# Fitting a minibinder to a Chryseobacterium metal-binding protein

An arginine lies on one strand of this Chryseobacterium metal-binding protein, offering a binder both a charged tip and a long stem to rest against. Isoleucines sit on the strands nearby, and a short helix with a trailing loop completes the site. Our starting point is a helical minibinder of 84 residues. Every structure and binding outcome here is a prediction, with no laboratory measurement behind it.

The target sequence: MKKLPKLGCACEKHDLIESEYRTSIVGKDLTDDRNAEVSIIQCRLCQRIWLKYTVEFENSSDLNRWFKGIIAKKEVAEMKSENAIEYLENLPWYICGGNFFGSKEVFGEGKVNLELEK

The starting binder: NKKLSKKEQKEINKEKAKDAKEIAKEFVKEKSKKEKFRIFKDAAKEKSKKYHDDFEFWLLILANKISNAGDDDYKDAYAETAKQ

The predicted pose of the binder on its target:
């Protein structure tokens, strides 16, 4: 039986509203001219710390998306915005959301989907 | 009585800021990256007990801002973190 459904907190299934997190912005990832914001957030309910990568596209909000993956405490101090994608791609899973992914968040793994087409 | 007045929360934040400033001074003085992290890790354990709050997250964020901004900018990172 798959062990992923051990449900501790809602933040491990989908994104919560912004006020449910403590948030610190690490910086912007400008790789390939993306306007991506990298933040470290902590769920106020379960104290889990997440690395969140948020991409907005100027001319199409339908392409906006975010990715959220668990970050180990020992990795937080040296996390840089340009390293965030690599970190997420090496996780066993992360959560994908935003307009690009539709009305429901999905689990992702491997390559973070930054393509301009669905 | 678990609810804190706005005045009481402000005093606690002031004390957190004082503790964070002292930790940042040790962090900046230490040249070893491994030892820098150990300083924050040890301090986070101690202060989380003291504050009945996730002081560890504040210290992790302070460490991140110092690492990304360099040693000369740690005072700005400390001030930003202490506002929370």
């Amino acid at each position: 039986m798959k062990k992923l459904p051990k449900l501790g907190c809602a933040c491990e299934k989908h994104d919560l509203i912004e006020s449910e997190y403590r948030t610190s912005i690490v910086g912007k990832d400008l790789t390939d001219d993306r306007n991506a914001e990298v933040s470290i957030i902590q769920c106020r309910l379960c104290q889990r710390i997440w690395l969140k990568y948020t991409v907005e596209f100027e001319n199409s909000s339908d392409l906006n998306r975010w990715f959220k993956g668990i970050i180990a405490k020992k990795e937080v101090a040296e996390m840089k915005s340009e390293n965030a994608i690599e970190y997420l791609e090496n996780l066993p899973w992360y959560i994908c959301g935003g307009n690009f992914f539709g009305s429901k968040e999905v689990f992702g793994e491997g390559k973070v989907n930054l393509e301009l087409e669905k | 009585n678990k609810k804190l007045s706005k005045k009481e929360q402000k005093e606690i934040n002031k004390e957190k800021a004082k503790d964070a400033k002292e930790i940042a001074k040790e962090f900046v003085k230490e040249k070893s990256k491994k030892e820098k992290f150990r300083i924050f890790k040890d301090a986070a354990k101690e202060k989380s007990k003291k504050y009945h709050d996730d002081f560890e997250f504040w210290l992790l964020i302070l460490a991140n801002k110092i690492s990304n901004a360099g040693d000369d900018d740690y005072k700005d990172a400390y001030a930003e973190t202490a506002k929370q």

The binder's third helix makes most of the initial contact. Its Phe57 lies against the target's strands near Arg22, while its Glu56, Leu60, Asn64, Ser67 and Asn68 follow the target's helix and loop. Each variant carries one mutation in the parent sequence, meaning the best binder so far. Below, residues belong to the binder unless marked as the target's.

## The strand face and the first helix

Is the variant with tryptophan in place of Ile61 predicted to bind less well than the parent sequence? Yes, less well. Ile61, on the third helix, rests on target Ser24 and Ile40. With tryptophan, no reliable binding arrangement emerges, perhaps because the double ring is too large for that space.

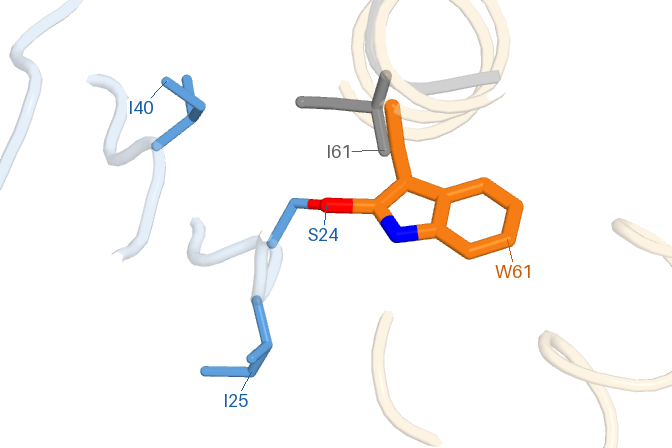
Tryptophan (orange) in place of Ile61 (gray), with target Ser24, Ile25 and Ile40 in blue. Throughout, dashed lines are the polar contacts of just the one model drawn; the text counts only contacts that most of the models share.

Does the variant with asparagine in place of Gln9 retain less predicted affinity? No, it holds far more, and becomes the parent sequence. Gln9, on the first helix, has no steady partner, whereas the shorter asparagine meets target Glu18.

The binder also shifts, bringing Asn13 onto target Thr23 and Phe57 onto target Thr23 and Ser24. Some contacts go, including Asp53's salt bridge to target Arg22. The gain may owe more to this new seating than to the amide itself.

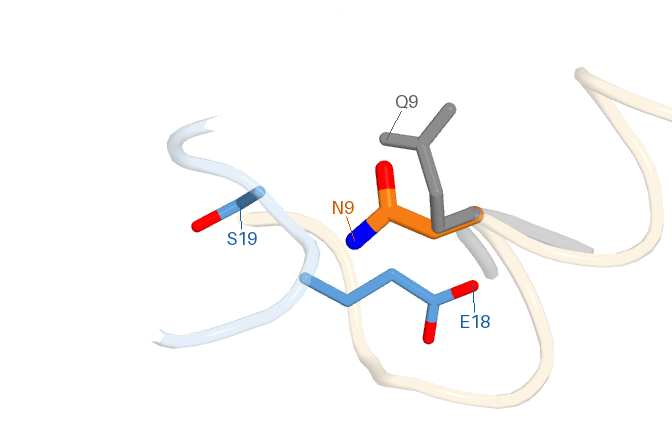
Asparagine in place of Gln9 near target Glu18 and Ser19, with the old binder laid onto the new pose.

## The third helix and the loop before it

Does methionine in place of Ala63 make for a weaker predicted binder? Yes, much weaker. Alanine only grazes target Ala77, and methionine presses against it. The binder moves, with Phe37 reaching target Lys73 and Lys74 while Asn9 and Asn13 leave target Glu18 and Thr23. A closer local contact seems to cost a better overall fit.

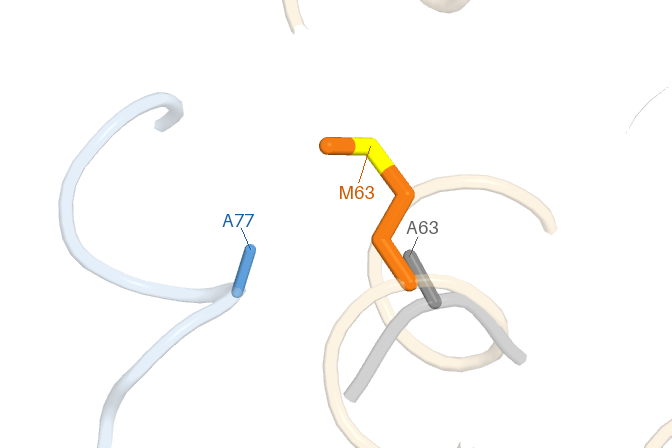
Methionine in place of Ala63, beside target Ala77.

With glutamine in place of Phe57, is the variant expected to bind less well? Yes, far less well. The phenyl ring spreads across target Arg22, Thr23, Ser24, Ile40 and Gln42, of which glutamine keeps only Arg22. A narrow polar side chain probably cannot cover this patch as a broad hydrophobic ring does.

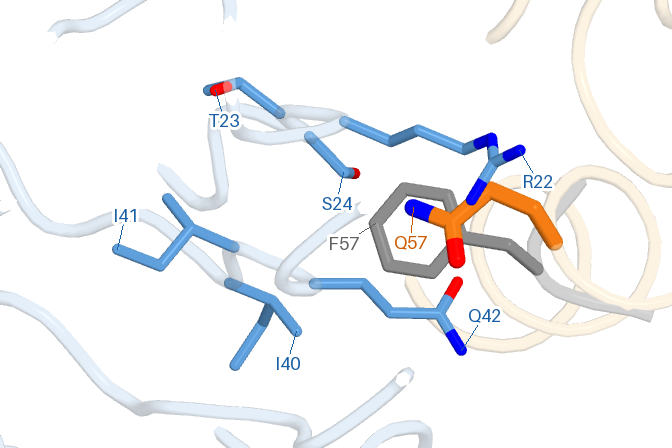
Glutamine in place of Phe57, with target Arg22 to Ser24 and Ile40 to Gln42.

Does glutamate in place of Asp53 leave less computed affinity? Yes, much less. This loop aspartate brushes target Arg22 and Arg44, while glutamate finds no lasting contact despite having the same charge. The binder shifts and neighbouring Asp54 loses target Arg22, suggesting that side-chain length matters here.

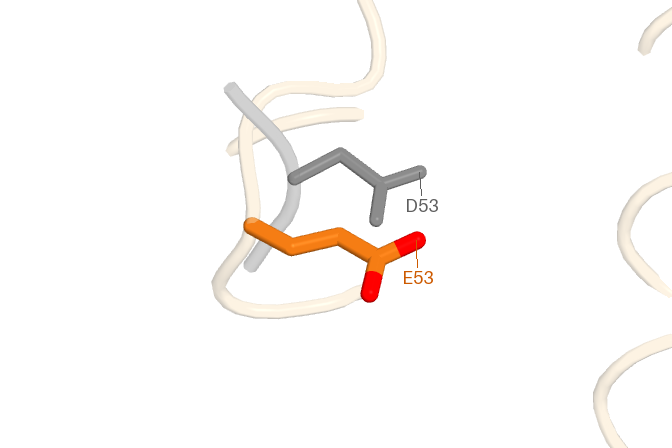
Glutamate in place of Asp53, with the old binder laid onto the new pose.

Does valine in place of Ser67 weaken modelled binding? Yes, greatly. Serine, on the third helix, hydrogen bonds to the backbone of target Ala77. Valine has no hydroxyl to offer and only skims target Ala77 and Glu78 in a shifted pose. The missing bond is a likely cause.

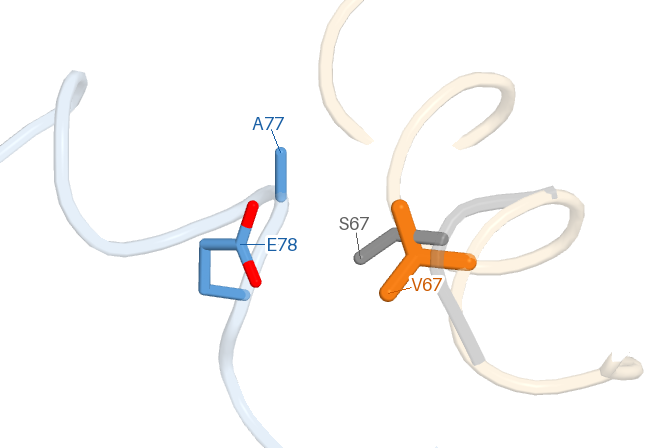
Valine in place of Ser67, beside target Ala77 and Glu78.

Is the variant with glycine in place of Asp54 predicted to bind less well? Yes, it is. In the parent sequence, this aspartate leans on target Arg22. Glycine hardly reaches target Arg22 or Gln42, and the binder changes position. Removing the side chain may both take away support and loosen the loop.

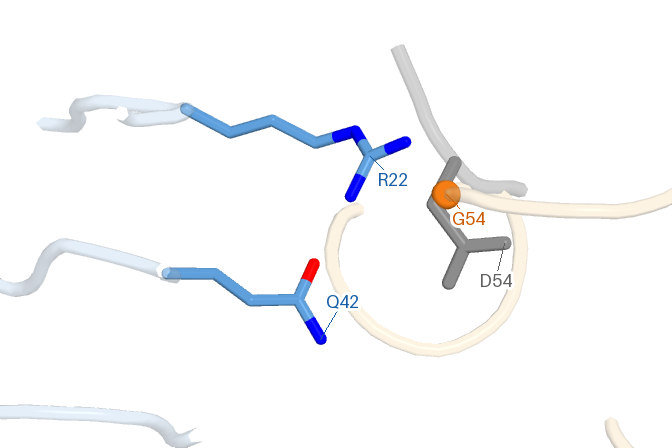
Glycine in place of Asp54, near target Arg22 and Gln42.

## Along the target's helix and loop

Does the variant with histidine in place of Tyr74 retain less predicted affinity? Yes, far less. From the fourth helix, tyrosine lies against target Ala77 and hydrogen bonds to target Glu78. The histidine variant cannot be placed with confidence, possibly because its shorter side chain cannot do both jobs.

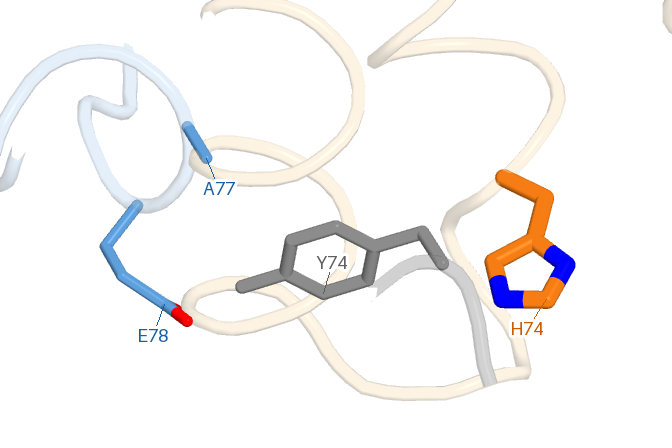
Histidine in place of Tyr74 near target Ala77 and Glu78, with the variant laid onto the earlier design's pose.

Does tryptophan in place of Asn64 make this a weaker binder in the prediction? Yes, by a wide margin. Asparagine hydrogen bonds to the backbone of target Val76 and Met79 and touches target Ala77. Tryptophan gives no dependable pose. Its bulky ring presumably cannot replace a small amide that both donates and accepts hydrogen bonds.

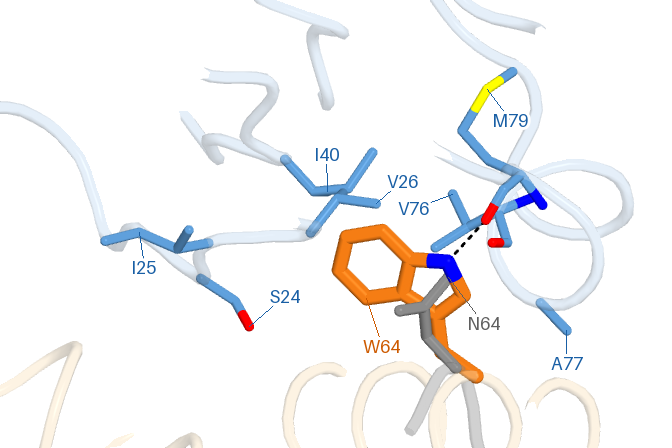
Tryptophan in place of Asn64, among target residues including Val76, Ala77 and Met79.

With valine in place of Glu56, is the variant expected to bind less well? Yes, much less well. Glutamate lies along target Lys73 and forms a salt bridge with it. Short, uncharged valine cannot make that pairing, which may explain why the binder's placement becomes uncertain.

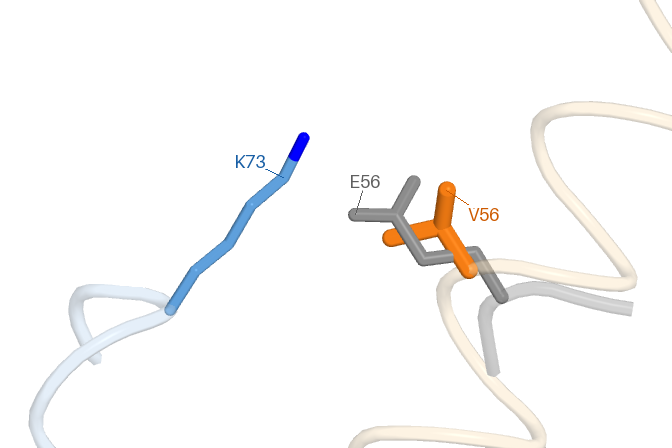
Valine in place of Glu56, with target Lys73.

Does arginine in place of Glu56 leave less computed affinity? Yes, far less, again without a trustworthy pose. Arginine is long, but would bring a positive charge toward target Lys73. Together with valine, it suggests that the negative charge is what counts here.

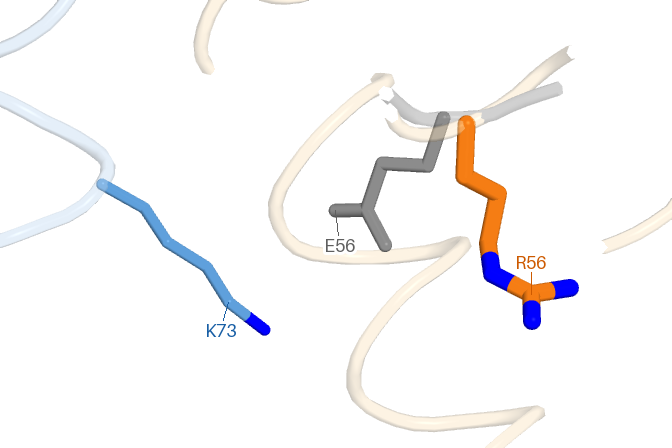
Arginine in place of Glu56, with target Lys73.

Does proline in place of Ala63 weaken predicted binding? Yes, severely. Alanine's light touch on target Ala77 seems little to lose, yet no convincing complex forms. Proline lacks the backbone hydrogen that helical bonding needs, so it probably distorts the third helix right beside Asn64.

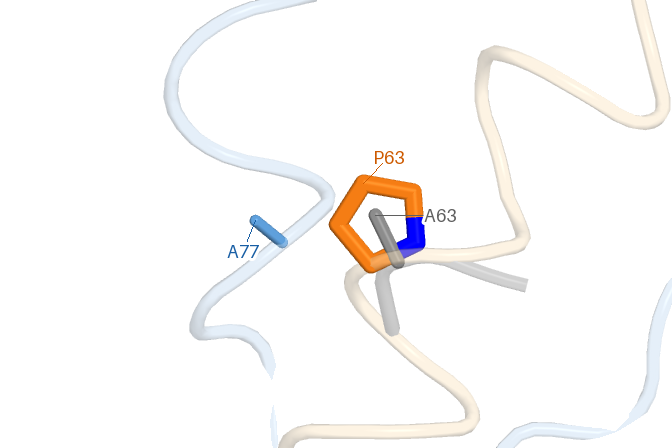
Proline in place of Ala63, with target Ala77.

Is the variant with valine in place of Asn68 modelled to bind less well? Yes, less well. Asparagine hydrogen bonds to target Lys80 and the backbone of target Met79. Valine instead rests against target Glu78 and Lys80 as the binder shifts, and that packing apparently fails to repay the lost bonds.

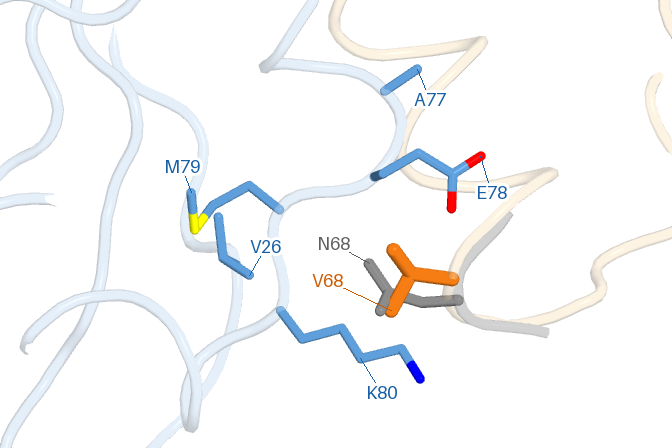
Valine in place of Asn68, near target Glu78, Met79 and Lys80.

Does the variant with leucine in place of Ala63 retain less expected affinity? Yes, it retains less. Both side chains only graze target Ala77, so the local contact does not explain the drop. As with methionine, though, Phe37 moves onto target Lys73 and first-helix contacts are lost, hinting that bulk here favors a different seating.

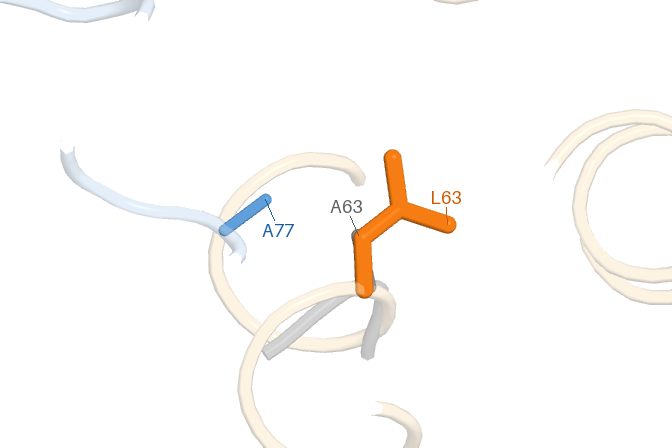
Leucine in place of Ala63, beside target Ala77.

Does lysine in place of Tyr74 make for a weaker predicted binder? Yes, much weaker. Lysine might seem a natural partner for target Glu78, but it holds no steady contact, and the pose changes. As with histidine, the loss of tyrosine's hold on target Ala77 and Glu78 is a plausible cause.

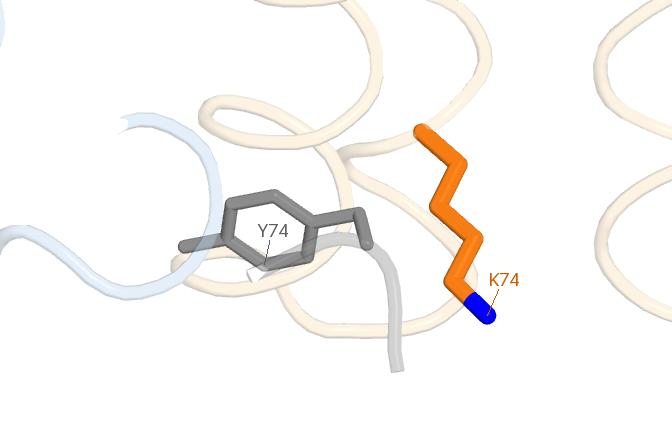
Lysine in place of Tyr74, with the old binder laid onto the new pose.

## Opposite the target's Thr23 and Ile25

With arginine in place of Asn13, is the variant predicted to bind less well? Yes, far less well. This first-helix asparagine nestles against target Thr23 and Ile25. Arginine settles on nothing, and Asn9 leaves target Glu18 as the binder moves. The long, charged side chain may not fit where helix and strand approach.

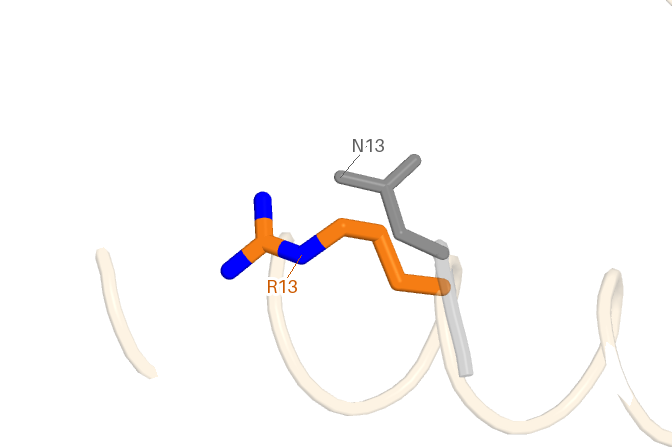
Arginine in place of Asn13, with the old binder laid onto the new pose.

Does asparagine in place of Ala17 leave less computed affinity? No, the variant holds more, and this mutation joins Asn9 in the parent sequence. Alanine has no stable contact, whereas asparagine reaches target Ile25, one helical turn beyond Asn13.

Next door, Lys16 gains a hydrogen bond to the backbone of target Thr23, although Lys75 loses a salt bridge to target Glu78. Longer contact between the first helix and the strand probably outweighs that loss.

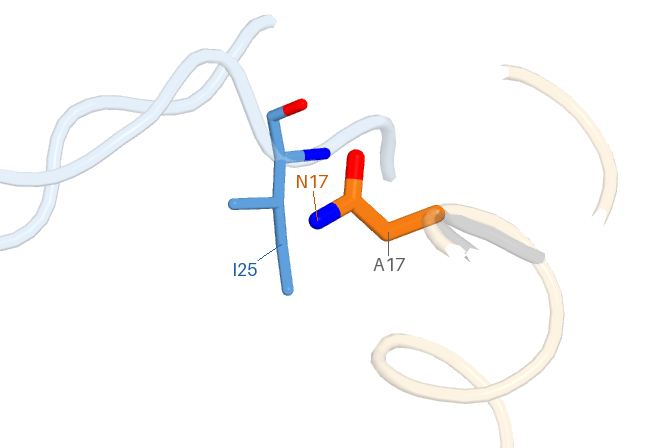
Asparagine in place of Ala17, beside target Ile25.

## The backbone around the target's Ala77

Does tyrosine in place of Asn64 weaken modelled binding? Yes, greatly. In the updated parent sequence, asparagine hydrogen bonds to the backbone of target Val76, Ala77 and Met79. Tyrosine, like tryptophan, leaves the binder without a reliable placement, suggesting that even a ring with a polar group is a poor substitute for the compact amide.

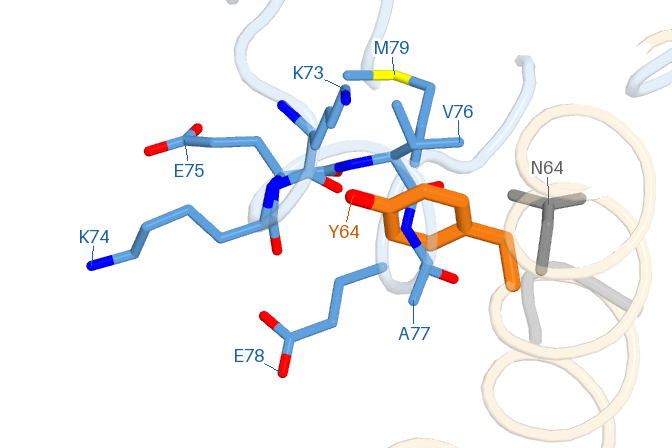
Tyrosine in place of Asn64 near target Lys73 to Met79, with the variant laid onto the earlier design's pose.

## The whole interface

The best design carries asparagine in place of both Gln9 and Ala17. It is predicted to bind far better than the starting binder, and its interface is modelled with confidence.

Its sequence: NKKLSKKENKEINKEKNKDAKEIAKEFVKEKSKKEKFRIFKDAAKEKSKKYHDDFEFWLLILANKISNAGDDDYKDAYAETAKQ

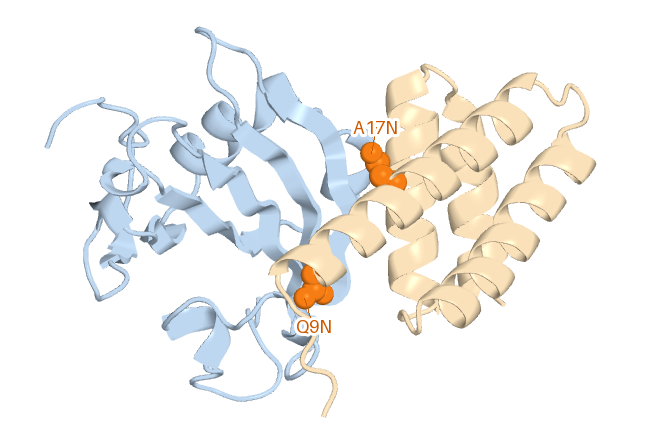
The final complex, with the target in pale blue, the binder in pale orange and the side chains that differ from the start as orange spheres.

On the target's strands, the predictions favor a broad hydrophobic ring at binder position 57, a modest aliphatic side chain at 61, and aspartates at 53 and 54 near target Arg22. Along the first helix they favor asparagines at 9, 13 and 17. Asn9 is not among the final design's steady contacts, so its benefit may lie in how it seats the binder.

Along the target's helix and loop, the predictions favor Glu56 opposite target Lys73, tyrosine at 74 against target Ala77, and the small polar Asn64, Ser67 and Asn68 for bonding to the target's backbone. Leu60 adds hydrophobic contact, though no variant tests it. The changes they argue against are large rings at 61 or 64, bulk or proline at 63, arginine at 13, loss of the negative charge at 56, and nonpolar replacements for the hydrogen-bonding side chains at 67 and 68.